# Substitutions in a minibinder against a HEPN domain-containing protein

The binder covered a mostly helical surface of its target, a HEPN domain-containing protein from Bacteroidota. Hydrophobic side chains lay there among acidic and basic ones, with a loop at one edge. All structures and binding effects described here were predicted by computation, and none was measured in a laboratory.

Target sequence: METKVRGLFEEAFQKLEAAGEELCRPEEDVVSFLVCKHSQAAIENFLKGYLLKNNIEPKDYSNISSLYNKCLELNSNFSEIDLSNFTCKSYKPDSRSCTSISKVSGCFDIAGNLNSFLKKEKAFI

Starting binder, 64 residues: MSELSLRVIKVLIYAWERNPGISDEEIKAKALKLVRRLEGVSYDEVLKEYFKEKKILEELYASQ

Computed backbone of the complex, before any changes:
Amino acid sequence: METKVRGLFEEAFQKLEAAGEELCRPEEDVVSFLVCKHSQAAIENFLKGYLLKNNIEPKDYSNISSLYNKCLELNSNFSEIDLSNFTCKSYKPDSRSCTSISKVSGCFDIAGNLNSFLKKEKAFI
Amino acid sequence: MSELSLRVIKVLIYAWERNPGISDEEIKAKALKLVRRLEGVSYDEVLKEYFKEKKILEELYASQ
């Protein structure tokens, strides 16, 4: 349990940093789809880690929306994290949400806000 | 401050949060690598804001 929770959070940290580093490349070098993919993975692993830390099996929640709603049920402070405009759907080959730097930077921002929130909630201790 | 500068600062903060034992020299090296490829982003300004934000966060986390 504790080792699995730590693994989920460490993967989330790694993906968040990777998304940010991609966005910090010269604009002509940025691969927007990678920012989208890494941000989505970070968000998923943060939410799964939080659920597992609270003894809730994350596999029962198959997408970011369901993961988030369960986290919100456990801790109403999750309302600070606004997913209403989350558009990073890296599982679709032609997703237009992953083709522009401005749109994928929004997904990176959401992942970063979730990281900061979880740190304040002492979820990583 | 530009959006890109803020993004660099965030990446540095995330690196510190992932590894709180990271040295100031390692952060400076990372900042240089990121900034030297970018136009309109000041190395000194980015580092100044990174250390300022880190101190704020350290105080916040210590108070909890």

On the binder's first helix, R7, V8 and V11 lay along target G20, E21, L23 and C24, while Y14 rested on target L16 and F108. Binder K10, R18 and K30 formed salt bridges with acidic target residues. Each design was made from, and compared with, the best one so far, called the parent.

## Design 1: Q64N

Q64N in the binder was expected to lower affinity for the target. The C-terminal glutamine had grazed target K119, K120 and K122. Asparagine, one methylene shorter, brushed only K120 and K122. So faint a change in contacts did not readily explain the result, and the substitution was dropped.

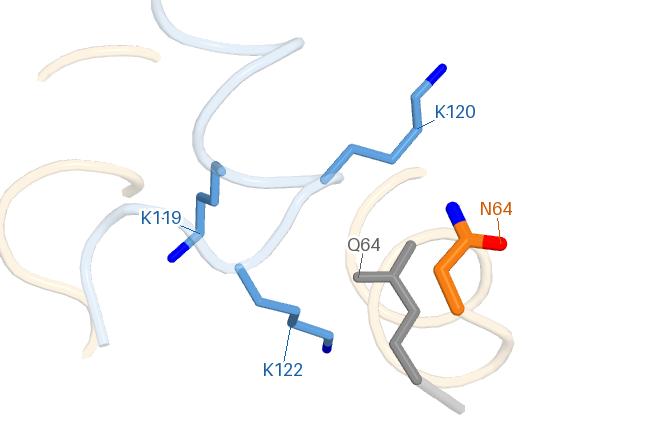
Q64N beside target K119, K120 and K122, with the old side chain in gray, the new one in orange and target residues in blue. Dashes in these pictures mark polar contacts in a single prediction; some don't hold up in repeat predictions, and the text doesn't count them.

## Design 2: R37W, L60M and Q64M

In the R37W/L60M/Q64M variant, predicted binding was weaker than in the parent. R37, on binder helix 2, had rested on target P26 and paired with D29, despite lying near the like-charged R25. Tryptophan gave up the salt bridge and only skimmed P26.

Neither residue at position 60 in helix 3 engaged the target steadily. M64 settled against target K120 and K122, and binder E17 gained a salt bridge to target K119. The loss could not be assigned to any one substitution, and none was kept.

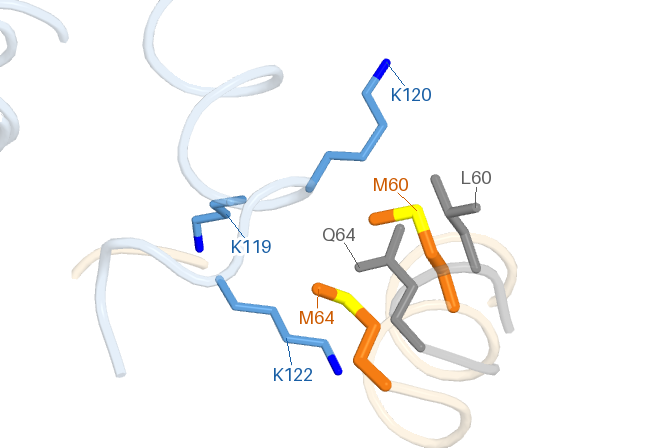
Q64M and L60M, shown with target K119, K120 and K122.

## Design 3: E17W

The predicted verdict on E17W was a roughly equivalent binder. The glutamate on binder helix 1 had hydrogen-bonded to target N115 and leaned on K119. Tryptophan lost that bond but spread across target N115, S116 and K119, so added packing may have offset the missing polar contact. The parent was retained.

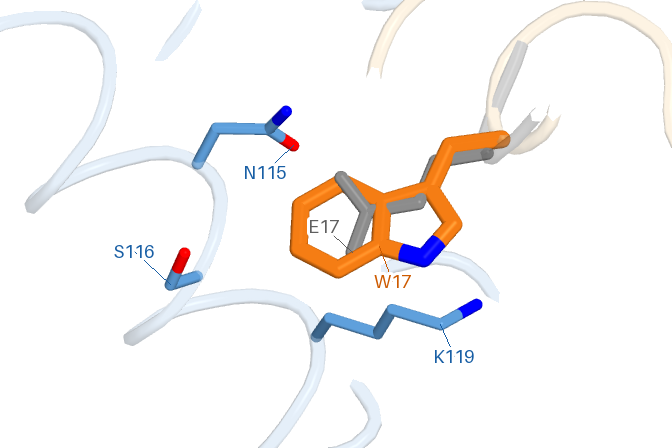
Binder E17W with target N115, S116 and K119.

## Design 4: R7F

R7F was expected to lower affinity sharply. The arginine on helix 1 had lain against target L23 and C24, but the variant could not be placed reliably on the target, leaving its contacts unknown. A rigid ring may have fitted poorly where a flexible chain could bend aside. R7 stayed.

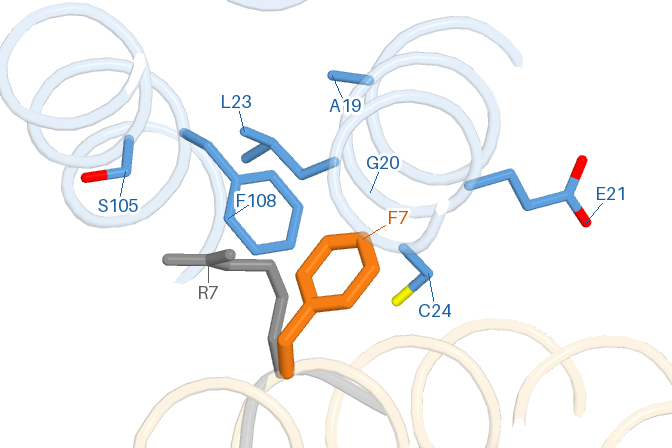
R7F laid onto the parent's pose, near target G20, L23, C24, S105 and F108.

## Design 5: R18L, K30E and Y61M

With R18L, K30E and Y61M together, modelled binding was far weaker than in the parent. Binder R18 on helix 1 had paired with target E17, K30 on helix 2 with target E17 and E21, and Y61 on helix 3 had rested against target K119.

No dependable complex emerged. Removing both positive charges and adding a carboxylate beside the target's glutamates plausibly turned attraction into repulsion, although the individual effects were not separated. The set was discarded.

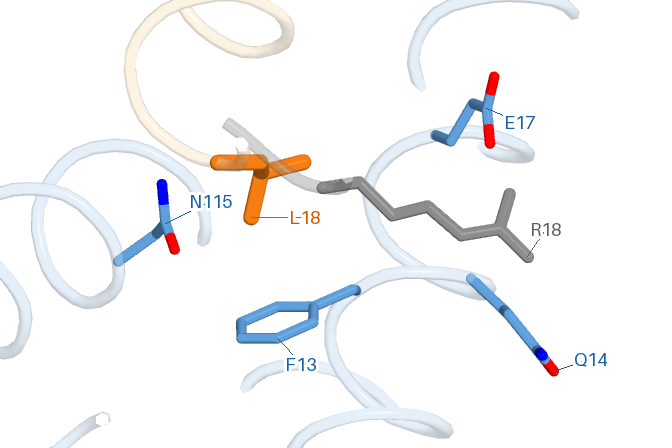
R18L with target F13, Q14, E17 and N115.

## Design 6: Y14F

Y14F was entered as an impaired binder by prediction. The tyrosine on helix 1 had sat against target L16 and F108, and phenylalanine kept both while adding G112. The comparison suggested that the hydroxyl was useful, but the contacts did not show why. Tyrosine was kept.

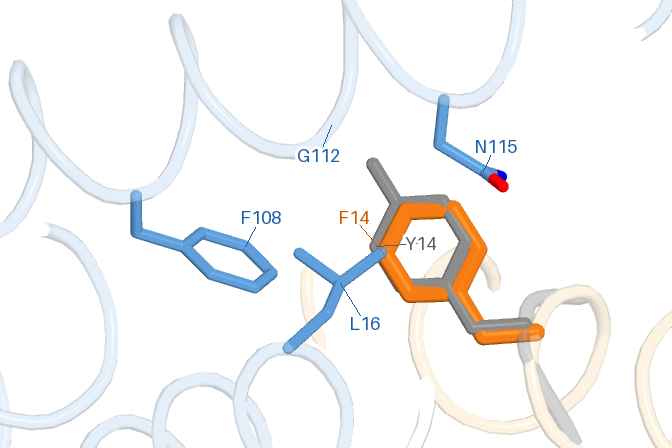
Y14F among target L16, F108, G112 and N115.

## Design 7: R37Q

R37Q was expected to leave affinity essentially intact. Glutamine stayed against target P26 and hydrogen-bonded to the backbone of C24. Removing the charge ended both the salt bridge to target D29 and the repulsion from R25, effects that may have cancelled. Elsewhere, binder E17 paired with target K119, while binder R18 and L38 lost touch with target Q14 and P26, respectively. The substitution was not adopted.

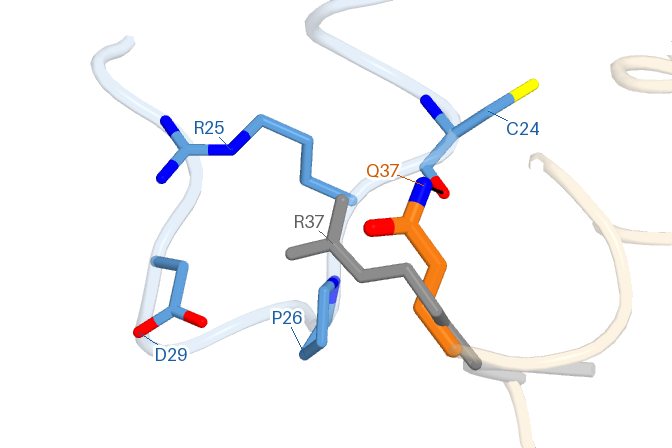
R37Q beside target C24, R25, P26 and D29.

## Design 8: R7Y

In the R7Y variant, the computed association was weaker than in the parent. Tyrosine kept arginine's contact with target L23, lost C24, and both touched and hydrogen-bonded to S105. Binder K10 also gained contact with target F108. The hydroxyl's bond may explain why tyrosine cost less than phenylalanine, yet neither ring appeared to suit this position. The parent was unchanged.

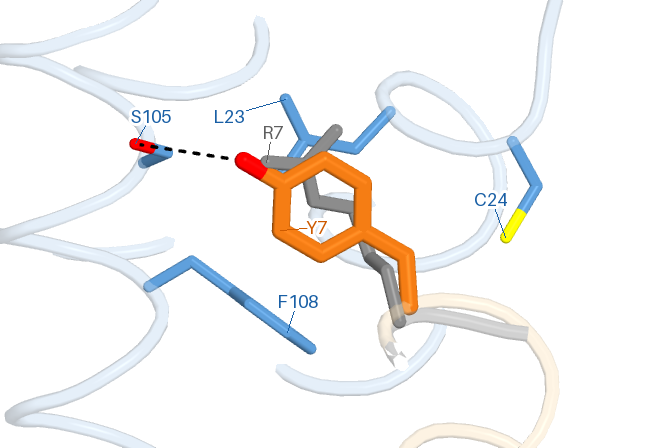
R7Y with target L23, C24, S105 and F108.

## Design 9: R36E

The computed verdict on R36E was a severely impaired binder. R36 on helix 2 had made no lasting contact with the target, and the variant's placement was uncertain, so contacts offered no explanation. The charge reversal might have disturbed the binder's own fold or its attraction to acidic parts of the site. It was rejected.

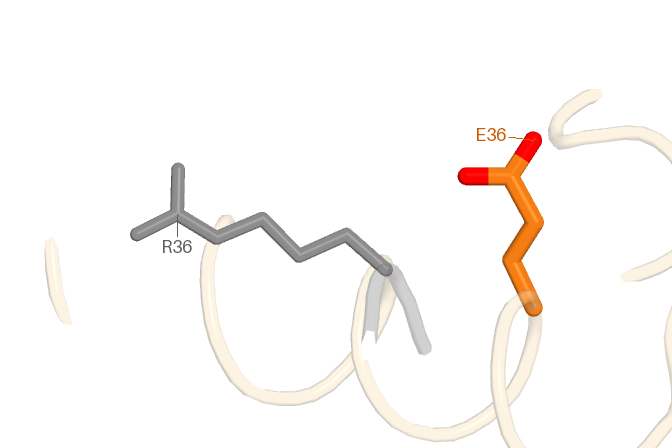
R36E laid onto the parent's pose, with no target residue close enough to be drawn.

## Design 10: R18V

R18V was expected to reduce affinity. Arginine had reached target F13 and Q14 and paired with target E17, whereas valine met only F13. Binder K30 also lost its salt bridge to target E21.

New hydrogen bonds from binder E17 to target S116 and K119, and contact between binder L34 and target E21, evidently did not compensate. The short, branched valine probably covered too little surface to replace what arginine supplied, and it was not kept.

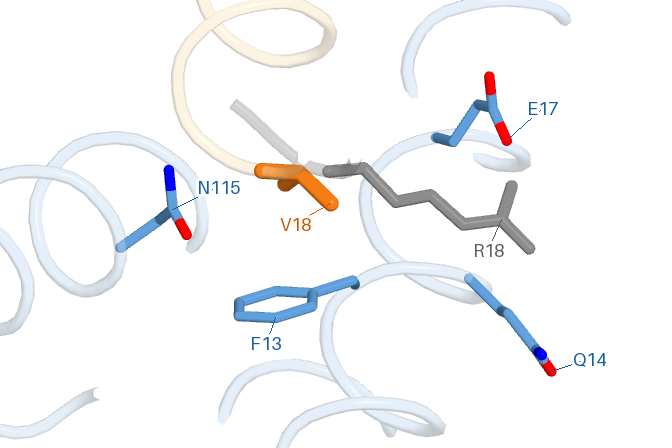
R18V near target F13, Q14, E17 and N115.

## Design 11: R18E, K30M and R37L

In the R18E/K30M/R37L variant, predicted binding was much weaker than in the parent. The original side chains had between them formed salt bridges to target E17, E21 and D29. None of the replacements could do so, and E18 risked repelling target E17. Lost charge complementarity was a reasonable inference, but there was no trustworthy bound arrangement to check it against. All three were dropped.

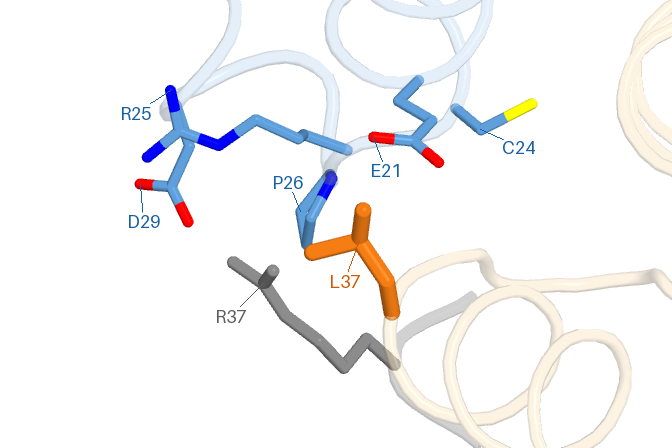
R37L laid onto the parent's pose, with target E21, C24, R25, P26 and D29.

## Design 12: R7N, E17S and E39R

The R7N/E17S/E39R variant was entered as a predicted improvement. On helix 1, N7 only grazed target L23, C24 and F108, where arginine had pressed against the first two. S17 gave up the glutamate's hydrogen bond to target N115 and made a backbone hydrogen bond to K119. In the loop after helix 2, E39 had lacked a stable partner, but R39 formed a salt bridge with target E28.

Binder K10 also gained packing against target F108, while binder R18 paired with target E10 and left Q14. Removing acidic side chains and adding a salt bridge may have helped, though no substitution could be credited alone. All three were carried forward in the new parent.

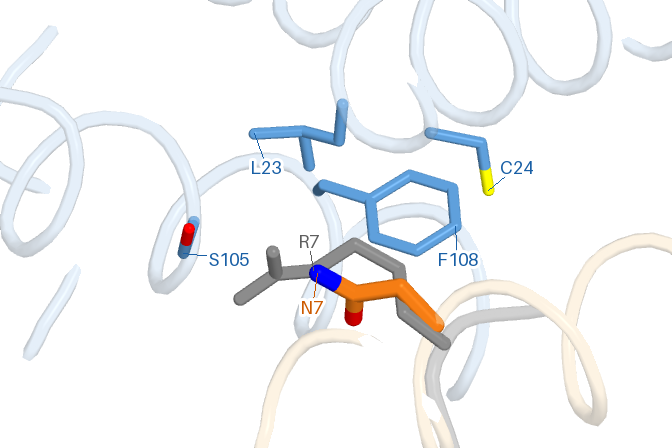
R7N beside target L23, C24, S105 and F108.

## Design 13: Y14N, A15M and S63A

Y14N, A15M and S63A together were expected to lower affinity greatly. In this parent, Y14 spanned target L16, F108 and G112, and asparagine retained only L16. Binder positions 15, on helix 1, and 63, on helix 3, had no persistent target contact before or after. Loss of the aromatic ring was the likeliest cause, consistent with the sensitivity seen in Y14F, but it was not isolated. The parent stood.

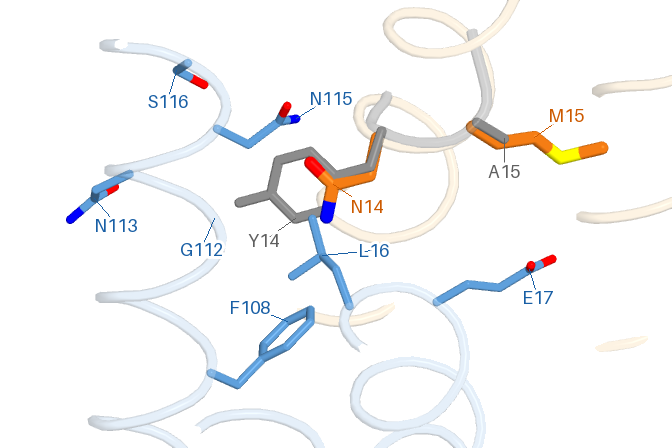
Y14N and A15M with target residues including L16, E17, F108, G112 and N115.

## Design 14: R18F

In the R18F variant, modelled binding was stronger than in the parent. Arginine had paired with target E10 and touched F13. Phenylalanine nestled among target F9, F13 and F124 and also met R6 and E10. An aromatic ring probably suited this phenylalanine-rich patch well enough to outweigh the salt bridge, burying surface that valine had not reached.

Along helix 1, N7 gained a hydrogen bond to the backbone of target L23, Y14 a backbone hydrogen bond to target N115, and A15 a contact with target F13. Binder S17 lost its hydrogen bond to target K119, and K30 its salt bridge to target E21. This design became the parent.

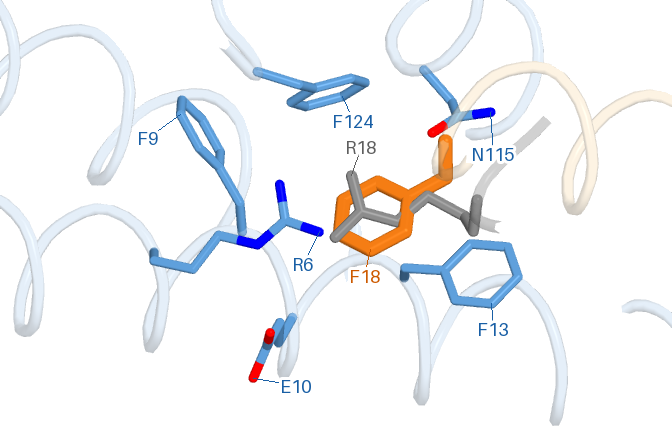
R18F among target R6, F9, E10, F13 and F124.

## Design 15: L38V

For L38V, the prediction was an approximately equivalent binder. The leucine, in the loop after helix 2, had covered target C24, R25 and P26. The smaller valine kept R25 and P26, suggesting that reaching C24 from here mattered little. Leucine was retained.

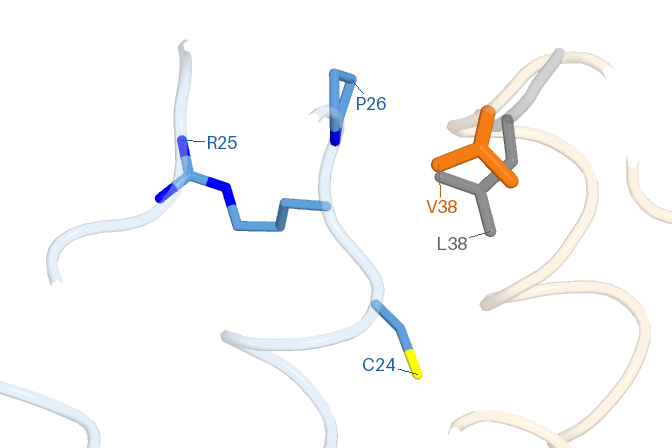
L38V with target C24, R25 and P26.

## Design 16: A15V, R37W and Q64E

A15V, R37W and Q64E were together expected to weaken affinity. V15 touched target F13 as alanine had. R37, though still near target R25, had been hydrogen-bonded to the backbone of target E21, and tryptophan traded this for a glancing contact with P26. E64 lost glutamine's packing against target K120.

Either loss could have contributed. As in design 2, R37W came with a change at position 64, so their effects remained entangled. None of the substitutions was kept.

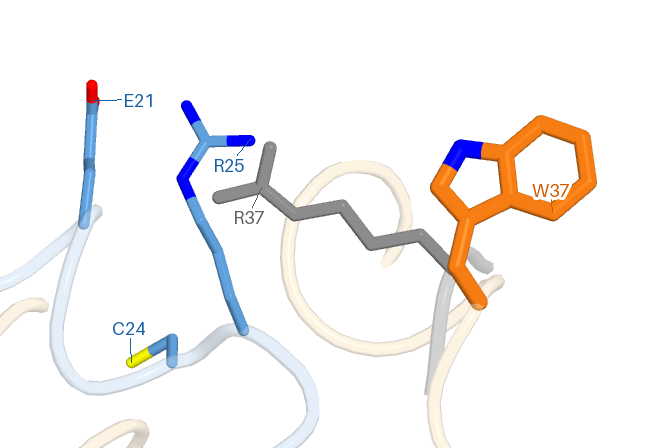
R37W near target E21, C24 and R25.

## Design 17: V11K

In the V11K variant, predicted binding was far weaker than in the parent. V11 on helix 1 had sat directly over target G20, where the absence of a side chain allows helices to approach closely. The variant had no reliable bound position. A long, charged lysine was probably difficult both to fit and to bury there, and valine stayed.

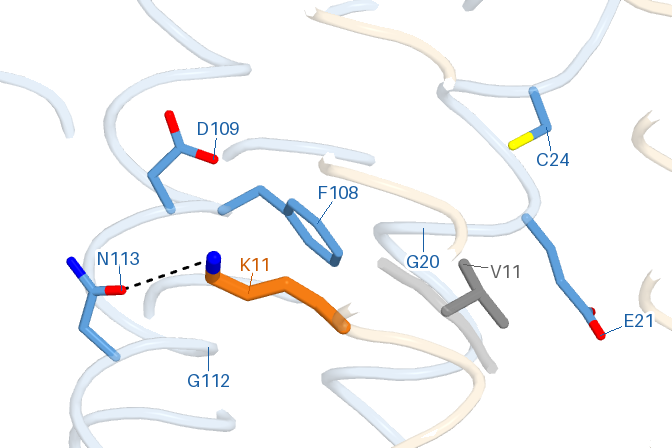
V11K with target residues including G20, E21, C24, F108 and D109.

## Design 18: E3L

E3L was entered as a binder of about equal predicted affinity. Neither side chain, near the start of helix 1, held a consistent target contact. Binder N7 lost its hydrogen bond to the backbone of target L23 without an evident net cost. The parent was kept.

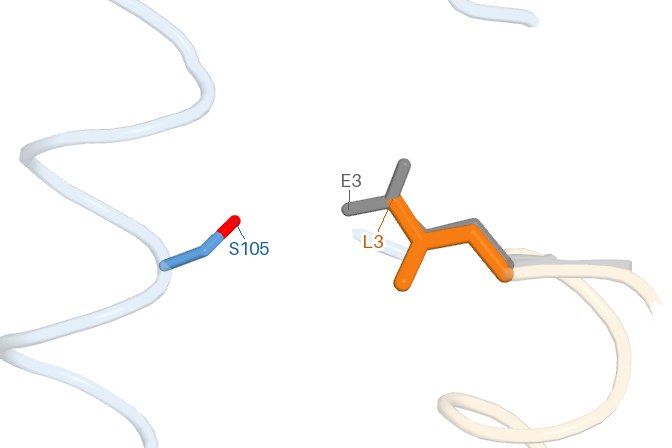
Binder E3L, shown with target S105.

## The resulting binder

The best design overall was design 14, carrying R7N, E17S, R18F and E39R. It was predicted to bind far better than the starting binder, and its interface was modelled with confidence.

Final sequence: MSELSLNVIKVLIYAWSFNPGISDEEIKAKALKLVRRLRGVSYDEVLKEYFKEKKILEELYASQ

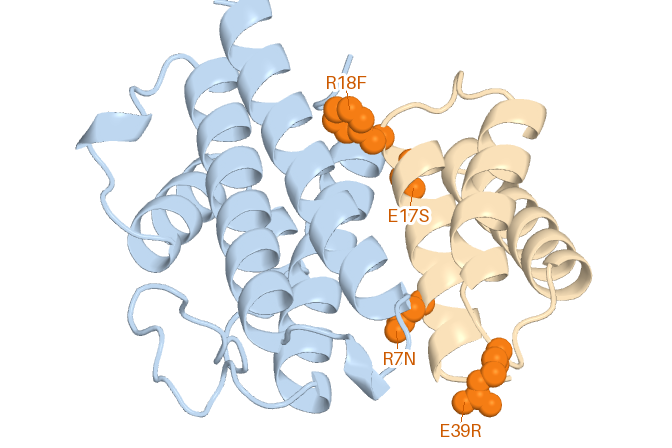
The whole final complex, with the target in pale blue, the binder in pale orange and the side chains that differ from the start as orange spheres.

## What the predictions favored

The predictions favored a first helix with side chains sized to the target's surface. Binder V8 and V11 supplied compact hydrophobic groups over target C24 and G20. Position 14 preferred tyrosine against target L16, F108 and G112. Position 18 did best with phenylalanine against target F9, F13 and F124, the only gain traced to a single substitution.

Around this core, the favored design placed positive charges opposite acidic residues, with binder K10 at target D109 and K30 at target E17. Binder R39 had paired with target E28 when introduced, although that bridge was not among the final contacts. Binder L34 and L38 covered the target's E21 to P26 stretch, and Y61 and Q64 lay against target K120. Position 37 accepted arginine or glutamine, both able to hydrogen-bond to the target backbone, and positions 3, 17 and 38 tolerated the changes tried.

The predictions argued against aromatic rings at binder position 7, lysine at 11, trimming Y14 or Q64, and valine at 18. They also disfavored reversing the charge of R36, or stripping several positive charges from the face that met the target's acidic residues.